Changing a small binder for a phosphohistidine phosphatase, one mutant at a time

Target, a phosphohistidine phosphatase from Youngiibacter (possibly one domain of it): MEIILFRHGSAEEKSFEKSDRDRELTQEGKEKVREAARFVKHKIAAEDKIIIWSSPMVRAVQTAEILSEVLETDKATLHECIASGDFKEFSKELKEETSGVLIAAGHAPSLDEWCECMTGTLVKLDKSGAALIHVESLKSLKGKLVWVLGKNGLKEL
Starting binder, a 63-residue miniprotein: QGRYMTPEELEAHLAKIRSEFPNPEEAAAISAVSIKDYDSGEYDPEMLERYLRYRARLILAAQ

Modelled complex:
Amino acid sequence: MEIILFRHGSAEEKSFEKSDRDRELTQEGKEKVREAARFVKHKIAAEDKIIIWSSPMVRAVQTAEILSEVLETDKATLHECIASGDFKEFSKELKEETSGVLIAAGHAPSLDEWCECMTGTLVKLDKSGAALIHVESLKSLKGKLVWVLGKNGLKEL
Amino acid sequence: QGRYMTPEELEAHLAKIRSEFPNPEEAAAISAVSIKDYDSGEYDPEMLERYLRYRARLILAAQ
């Protein structure tokens, strides 16, 4: 099984007129997410089933919607553990949905921390960036970091 | 419900986090982390601290 940790795209500036939860992706943020989603599409085998999970924050939901469109998947489901950064709850939910490729659209520092927890590798996830982990154990979610996509391009390991 | 952190609250949390690092190199790394890249606006000092500590470790590992 493979897990892709995908950090949401650039969002509009914080303001008192809109809650943080409701901040949307900028136009540039949407374009960068779409570009990253095309890279992800080329790195996934065509026959793999792809499931998308998202934080309920609007900027993550919009990121997941772009991923779903580009990758031609079913609509993403919302998972509070991705917003709160609760890796134990993430692991528990995953064991019940376990095949193919899972893409989790979420936030720093949680996704970066999850990558370290799963692989032992420190990564910097940029907005619209992603890390692919090959999971070796569903019980522990331990795995190997395969690649990181960031502002400086793809880094394979 | 989710409110933005004020500049005073931010400064207080940065000072607290910095004081918990006895090593000057670690304290400098915390201070070097760009808060602009931290996207959450909600008042969540624990999440902010986790972000700063994680990114500081990246800075130190690159040295």
């Amino acid at each position: 099984m493979e897990i892709i940790l995908f950090r949401h795209g650039s969002a509009e500036e914080k303001s008192f007129e809109k809650s943080d939860r409701d901040r949307e992706l900028t136009q540039e943020g949407k374009e960068k997410v779409r570009e990253a989603a095309r890279f992800v599409k080329h790195k996934i085998a065509a026959e793999d089933k792809i499931i998308i999970w998202s934080s309920p924050m609007v900027r993550a939901v919009q990121t997941a919607e772009i991923l779903s469109e580009v990758l031609e998947t079913d609509k993403a489901t919302l998972h509070e553990c991705i917003a709160s950064g609760d890796f134990k709850e993430f692991s528990k939910e995953l064991k019940e949905e376990t095949s193919g490729v899972l893409i989790a659209a979420g936030h720093a520092p949680s996704l970066d921390e999850w990558c370290e927890c799963m692989t032992g590798t420190l990564v910097k996830l940029d907005k619209s960036g992603a890390a692919l982990i090959h999971v070796e154990s569903l019980k522990s979610l331990k795995g190997k970091l395969v690649w990181v996509l960031g502002k400086n391009g793809l880094k394979e390991l | 419900q989710g409110r933005y952190m004020t500049p005073e609250e931010l400064e207080a949390h940065l000072a607290k986090i910095r004081s918990e690092f006895p090593n000057p190199e670690e304290a400098a790394a915390i201070s070097a982390v760009s808060i602009k890249d931290y996207d959450s606006g909600e008042y969540d000092p624990e999440m902010l601290e986790r972000y700063l500590r994680y990114r500081a470790r990246l800075i130190l590992a690159a040295q």

The structures and binding effects below were all computed, the effects being judged from the predicted complexes; nothing was measured. Each mutant was compared with the running best, the strongest design so far by prediction.

The site on the target includes R7 and H8, part of the motif that marks the histidine phosphatase family. Around them lie the basic residues R23, R59, K124 and K127, a less polar patch with M57, H107, A108 and P109, and an acidic stretch with D112, E113 and E116 beside L122. The starting binder met this surface with an N-terminal loop, a second loop and its third helix. Y4 lay against K14, S15 and D20. In the second loop, D37 formed a salt bridge with R7, and D39 formed others with R23, R59 and K127. On the helix, M47 and Y51 touched P109, R50 paired with E113, R57 with E116, and Y54 and L58 covered L122.

1. The first mutant, D39N/S40L, was far less likely to bind, by the model, and the starting design remained the running best. Both replacements sat in the second loop. D39 had held salt bridges with the target's R23, R59 and K127, while S40 only grazed K14, D20, R23 and R59. The mutant's placement was too uncertain to read new contacts from. A likely reason is charge: asparagine is neutral and cannot form those salt bridges, though the part played by S40L is unknown.

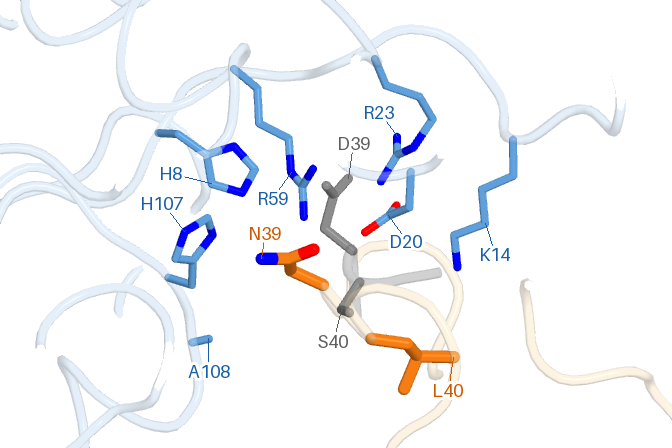
D39N/S40L laid onto the earlier pose, old side chains gray, new ones orange and target residues blue, including H8, R23, R59 and H107. These views use one predicted model apiece and draw its polar contacts as dashes; a bond that most other predictions lack is treated as absent in the text.

2. D39W/R50H was predicted to diminish binding severely, so it was set aside. D39 was again the loop acid facing R23, R59 and K127; R50, on the third helix, had a hydrogen bond to S110 and a salt bridge with E113. No reliable pose came back for the mutant. Tryptophan is large and uncharged, so it probably could not stand in for an acid among basic residues, but the two replacements were not separated.

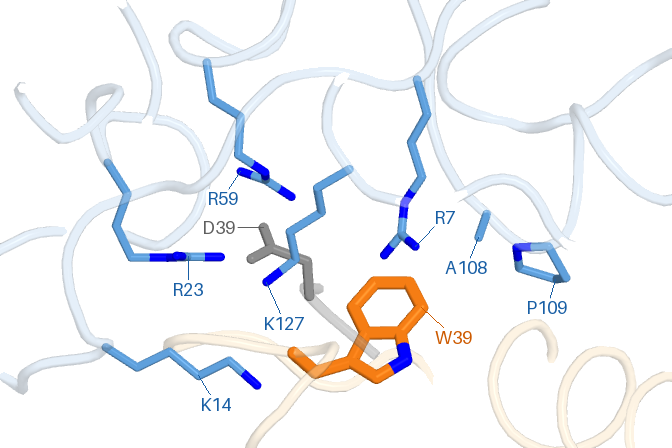
D39W laid onto the earlier pose, near R7, R23, R59 and K127 of the target.

3. L10Q/S40F was predicted to boost binding and became the running best. Position 10, on the first helix, touched no target residue before or after. At position 40, the serine's slight contacts gave way to a phenylalanine lying against M57 and H107, with a backbone hydrogen bond to K14. Nearby, D39 exchanged its salt bridges with R23 and R59 for one with R7, and D37 gained one with K127. The aromatic ring plausibly suited this less polar patch, though L10Q was not tested apart from it.

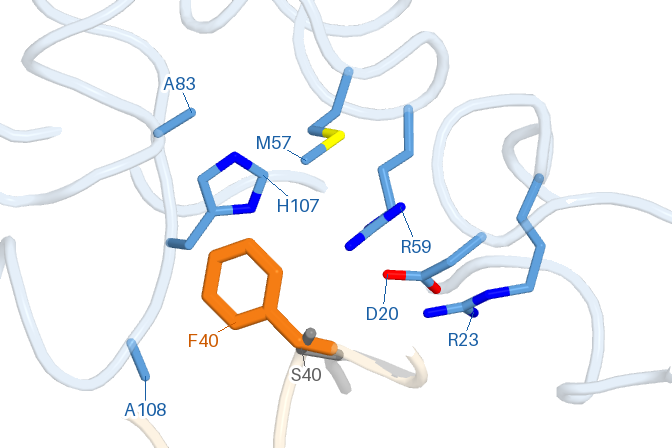
S40F in the second loop, with M57, R59, H107 and A108 of the target.

4. With E42D/R57P, the model saw binding as far less likely, and the running best stood. E42, in the second loop, made a backbone hydrogen bond to D20 despite the two acids' like charges; aspartate keeps that charge on a shorter side chain. R57, on the third helix, paired with E116 and lay against L122. The mutant's contacts could not be read with confidence. Proline tends to disrupt helices and also removes the positive charge, which may be why the mutant fared so badly.

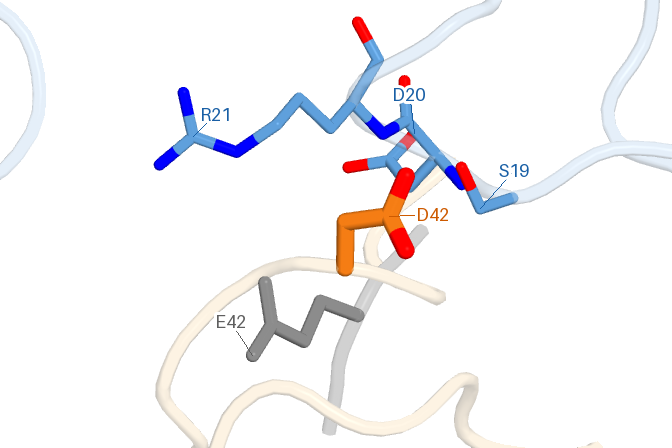
E42D laid onto the earlier pose, beside S19, D20 and R21 of the target.

5. R50K/Y54W, two replacements on the third helix, was predicted to diminish binding by a wide margin and was not kept. Here the pose held. K50 kept the salt bridge with E113 but lost R50's hydrogen bonds to S110 and to the backbone of S84. W54 reached P109 and E116 as well as D112, E113 and L122, yet gave up the tyrosine's hydrogen bond to the backbone of V123. The lost hydrogen bonds may account for some of the drop, but hardly explain its full size.

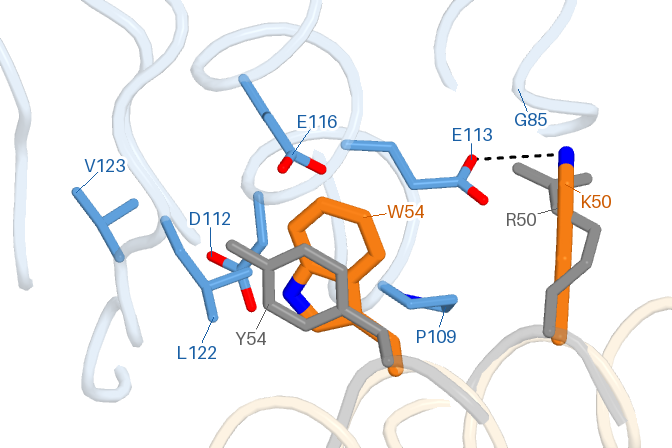
R50K and Y54W on the third helix, with P109, E113, E116 and V123 of the target.

6. M47S/R57Y was far less likely to bind, by the model, so the running best was unchanged. M47 had rested on S84 and P109 from the third helix; further along, R57 had paired with E116 and touched L122. The mutant could not be placed dependably. Serine offers little nonpolar surface for P109, and tyrosine has no positive charge for E116. Either loss could have contributed.

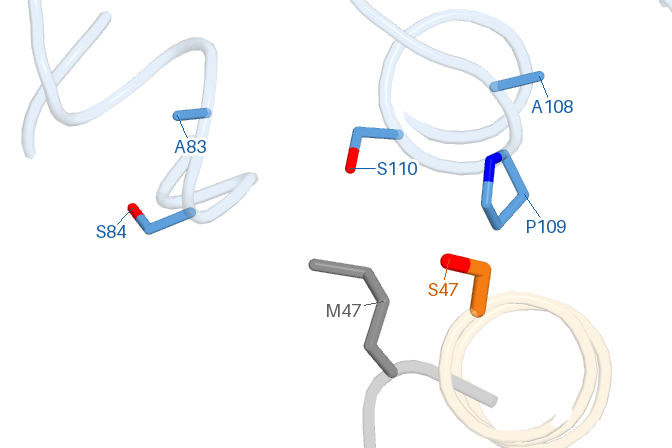
M47S on the third helix, near S84, A108 and P109 of the target.

7. Y4Q/D37I/D39N/R57K was predicted to weaken binding greatly, and it was dropped. Y4 had lain against K14, S15, F16, S19 and D20, with hydrogen bonds to the backbone of S15, K18 and D20. D37 had paired with R7 and K127, and D39 with R7. The new contacts were not resolved. Only R57K preserved its residue's charge; losing two acids beside basic target residues is a reasonable suspect, but four replacements at once leave the blame shared.

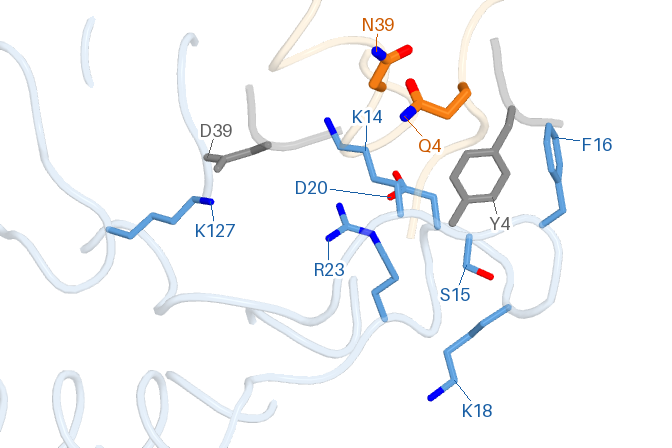
Y4Q and D39N laid onto the earlier pose, with K14, F16, D20 and R23 of the target.

8. L14R/R18A/P22K/A32E was expected to bind better than the running best and took its place. None of the four positions, on the first two helices and the loop between them, met the target before or after. Elsewhere, Y54 gained a hydrogen bond to the backbone of D112 and L58 a contact with V123, while D37 lost its salt bridge with K127 and F40 its contact with M57. These mixed shifts do not clearly explain the gain.

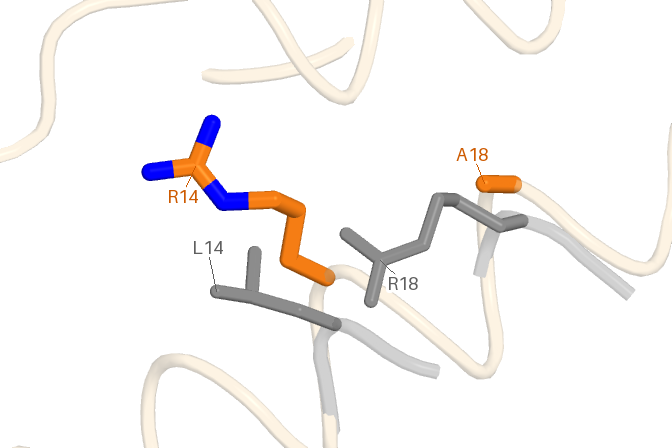
L14R and R18A on the first helix, with no target residue close enough to be drawn.

9. I17L/F40L was predicted to diminish binding, plainly though not drastically, and F40 stayed. I17, on the first helix, had no contact with the target, and neither did its replacement. L40 still touched H107 and regained M57, but lost the backbone hydrogen bond to K14. D39 recovered its salt bridges with R23 and R59 while losing those to R7 and to the backbone of A108, the latter a hydrogen bond. Leucine is nonpolar but lacks an aromatic ring, which may matter beside H107; I17L could also have played a part.

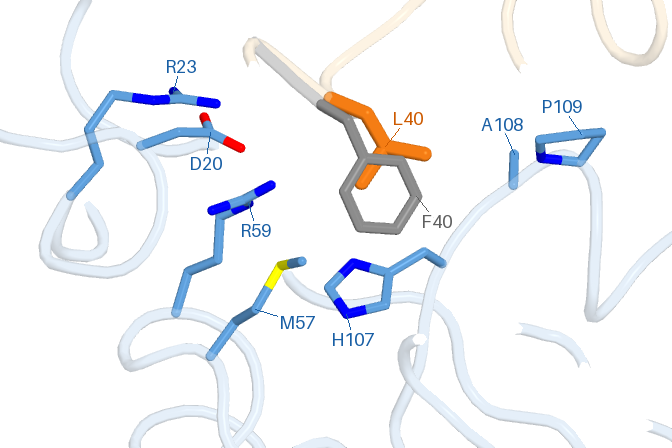
F40L in the second loop, with M57, R59, H107 and P109 of the target.

10. Y54R/L58E was judged far less likely to bind, by the model, and was not carried forward. Y54 had lain along D112, E113 and L122, with hydrogen bonds to the backbone of D112 and V123. One helical turn on, L58 had covered L122, V123 and K124. The mutant gave no dependable picture of its contacts. A charged glutamate is probably a poor match for the nonpolar L122 and V123, but Y54R cannot be ruled out as a cause.

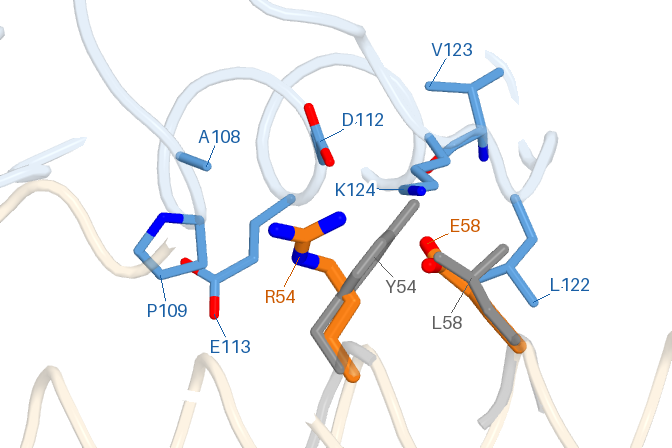
Y54R and L58E laid onto the earlier pose, with D112, E113, L122 and K124 of the target.

11. V33Y/F40Y/E42Y/L48F was predicted to bind much more weakly, leaving the running best in place. Positions 33 and 48 had no target contact either way. Y40 in fact gained contacts, with M57, P109 and the backbone of A83. Y42 still touched D20 but lost the backbone hydrogen bond to it. D37 lost its backbone hydrogen bond to R7, and R50 lost its hydrogen bond to S110. Those losses may have outweighed the new contacts, though no single replacement can be blamed.

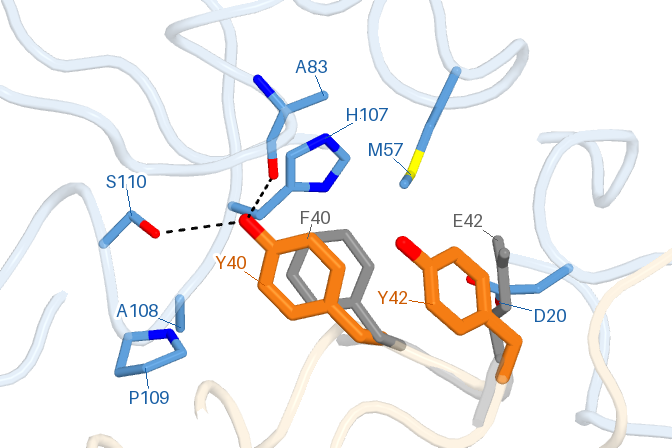
F40Y and E42Y in the second loop, with D20, M57, A83 and P109 of the target.

12. K36R/D39G fared far worse in the prediction and was discarded. K36, in the second loop, had merely brushed K127, and arginine keeps its positive charge. D39 had done much more: a salt bridge with R7, contact with H8, H107 and A108, a hydrogen bond to the backbone of A108, and backbone hydrogen bonds to R23 and R59. The mutant's own pose was not trustworthy. Glycine has no side chain to replace the acid's, which is the likelier source of trouble.

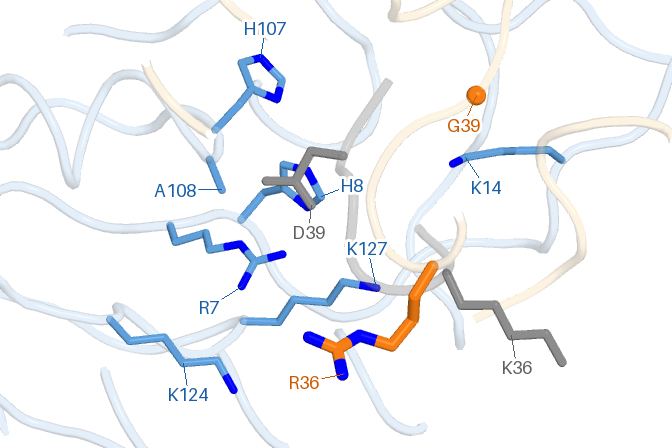
K36R and D39G laid onto the earlier pose, near R7, H8, H107 and K127 of the target.

13. F40H/Y54H was predicted to bind about as well as the running best, which was kept. H40 retained the contact with H107 and the backbone hydrogen bond to K14. On the helix, H54 still lay against D112 and L122 but lost the tyrosine's hydrogen bonds to the backbone of D112 and V123, along with its contact with E113. R55 gained a salt bridge with D112, which may have offset part of that loss.

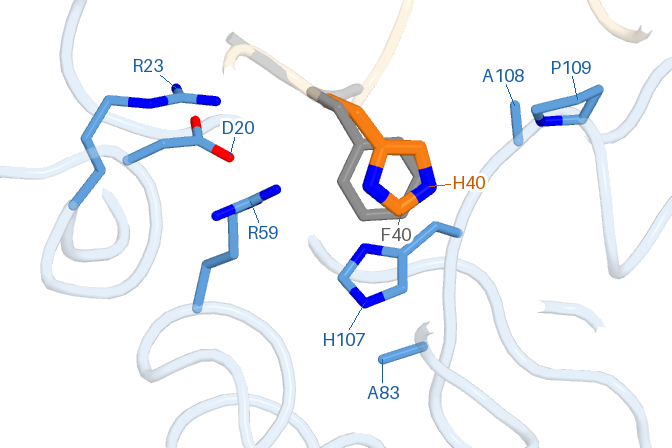
F40H in the second loop, with R59, A83, H107 and P109 of the target.

14. F40Y/E42A left predicted binding essentially unchanged, and the running best was retained. Y40 touched M57 and H107 and formed a hydrogen bond to the backbone of A83, but the backbone hydrogen bond to K14 disappeared. A42 kept the backbone hydrogen bond to D20 while removing an acid near that acidic residue. The contacts gained and lost may simply have balanced.

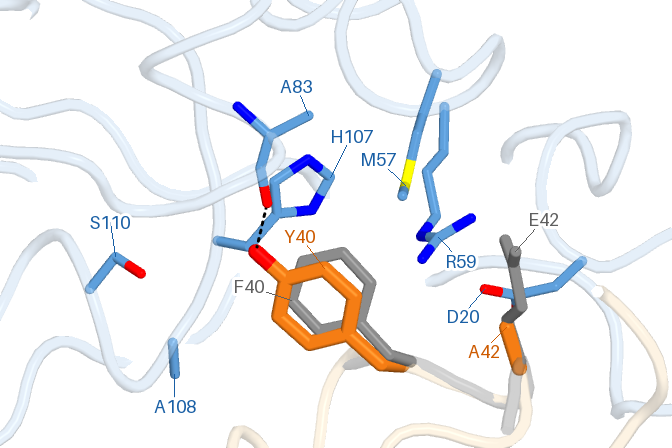
F40Y and E42A in the second loop, with D20, M57, A83 and H107 of the target.

15. Y51E/R55E, on the third helix, was far less likely to bind, by the model, and was rejected. Y51 had rested against P109. R55 had touched K124 while sitting near both K124 and R7, which share its positive charge. On charge alone, glutamate might seem to suit position 55, yet the pair failed to give a reliable pose. Swapping an aromatic ring for a charge against P109 may have been the costlier step, but the mutant does not isolate it.

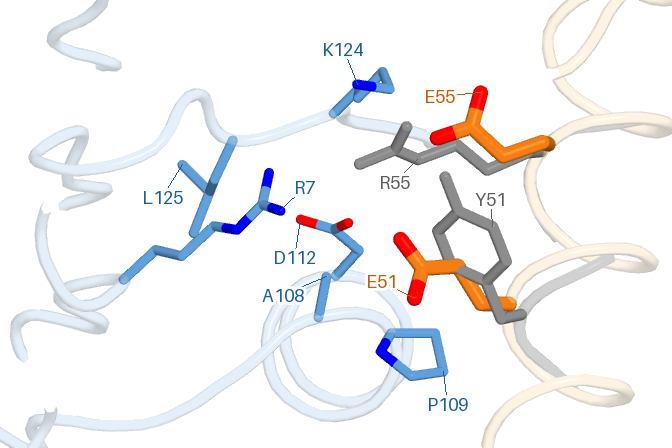
Y51E and R55E on the third helix, with R7, P109, D112 and K124 of the target.

16. Y4H/K36E/D39L/R57I was predicted to diminish binding heavily, and none of it was kept. Y4 had covered K14 through D20 on one side of the site, D39 had paired with R7, and R57 had paired with E116; K36 had only skimmed K127. No new contacts could be assigned with confidence. Leucine and isoleucine carry no charge, so both of those salt bridges would be lost, a probable but unseparated cause.

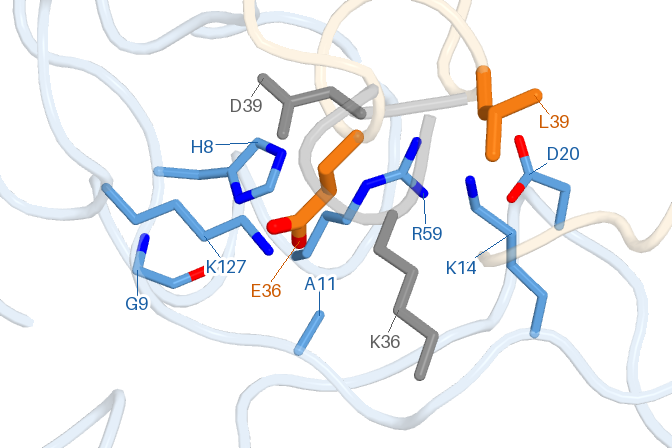
K36E and D39L laid onto the earlier pose, with H8, K14, R59 and K127 of the target.

17. H13V/I35L was predicted to boost binding and became the running best. V13, on the first helix, was as remote from the target as H13 had been. I35, in the loop before D37, had just reached K14, and L35 did not. The only other recorded change was a loss, L58's contact with V123. The contacts therefore do not explain the improvement.

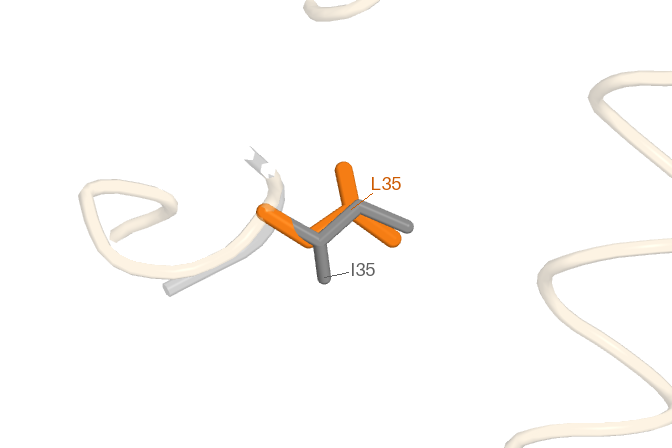
I35L in the second loop, with no target residue close enough to be drawn.

18. Q1E/Y4F/D37Y/Y38Q was far less likely to bind, by the model, and the running best stood. Q1 had no target contact, and Y38 had only a faint one with K14. Y4 had hydrogen bonds to the backbone of K18 and D20, and D37 had a salt bridge with R7. The mutant could not be positioned reliably. Phenylalanine lacks tyrosine's hydroxyl and tyrosine lacks aspartate's charge, so both key interactions were probably lost.

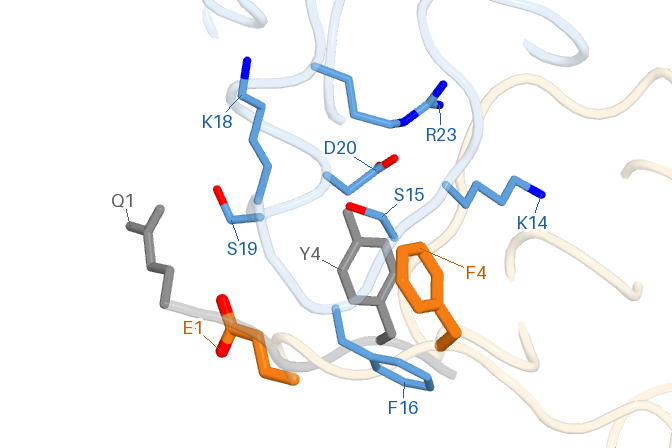
Q1E and Y4F at the start of the binder, with K14, S15, K18 and D20 of the target.

The overall best was H13V/I35L, built on L10Q/S40F and L14R/R18A/P22K/A32E, and it was predicted to bind far better than the starting design.

Final binder: QGRYMTPEEQEAVRAKIASEFKNPEEAAAISEVSLKDYDFGEYDPEMLERYLRYRARLILAAQ

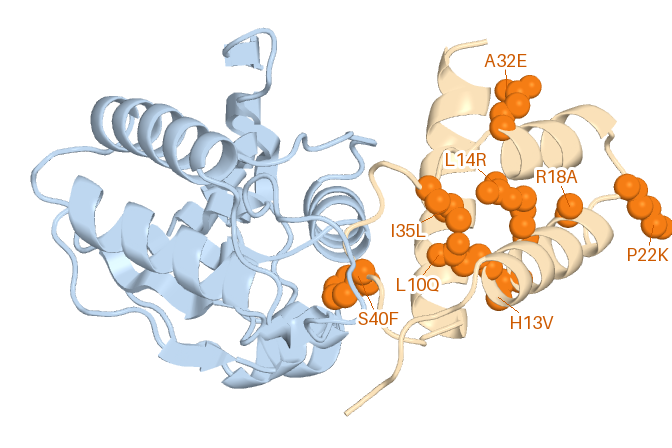
The whole final complex, target pale blue and binder pale orange, with side chains that differ from the start as orange spheres.

What does this target want from a binder? The predictions favor an acid at D39, facing R7, R23 and R59: asparagine, tryptophan, glycine and leucine all came with large predicted losses, though always beside other replacements. D37 likewise pairs with R7, and both mutants that removed its charge fared badly. Position 40 favors an aromatic side chain against M57 and H107. Phenylalanine came with a gain and leucine with a loss, while histidine was about neutral; tyrosine was neutral in one mutant and part of a poor one in another.

At Y4, the predictions favor keeping tyrosine, whose ring covers K14 to D20 and whose side chain bonds to their backbone. E42 is less settled: alanine was tolerated beside F40Y, while aspartate and tyrosine appeared only in poor mutants.

On the third helix, M47, Y51 and L58 supply nonpolar or aromatic surface to P109 and L122, and swapping them for serine or glutamate is best avoided. R50 and R57 face the acids E113 and E116. Arginine is the safer choice at both, since even lysine appeared only in poor mutants. Y54 is more open, because histidine was tolerated there while tryptophan and arginine were not, each in company. R55 sits close to like charges, yet its one tested replacement, glutamate, gave no benefit.

Finally, positions away from the interface, on the first two helices and the loops beside them, deserve attention too. Two of the predicted gains came from replacements with little or no target contact, for reasons the contacts do not reveal.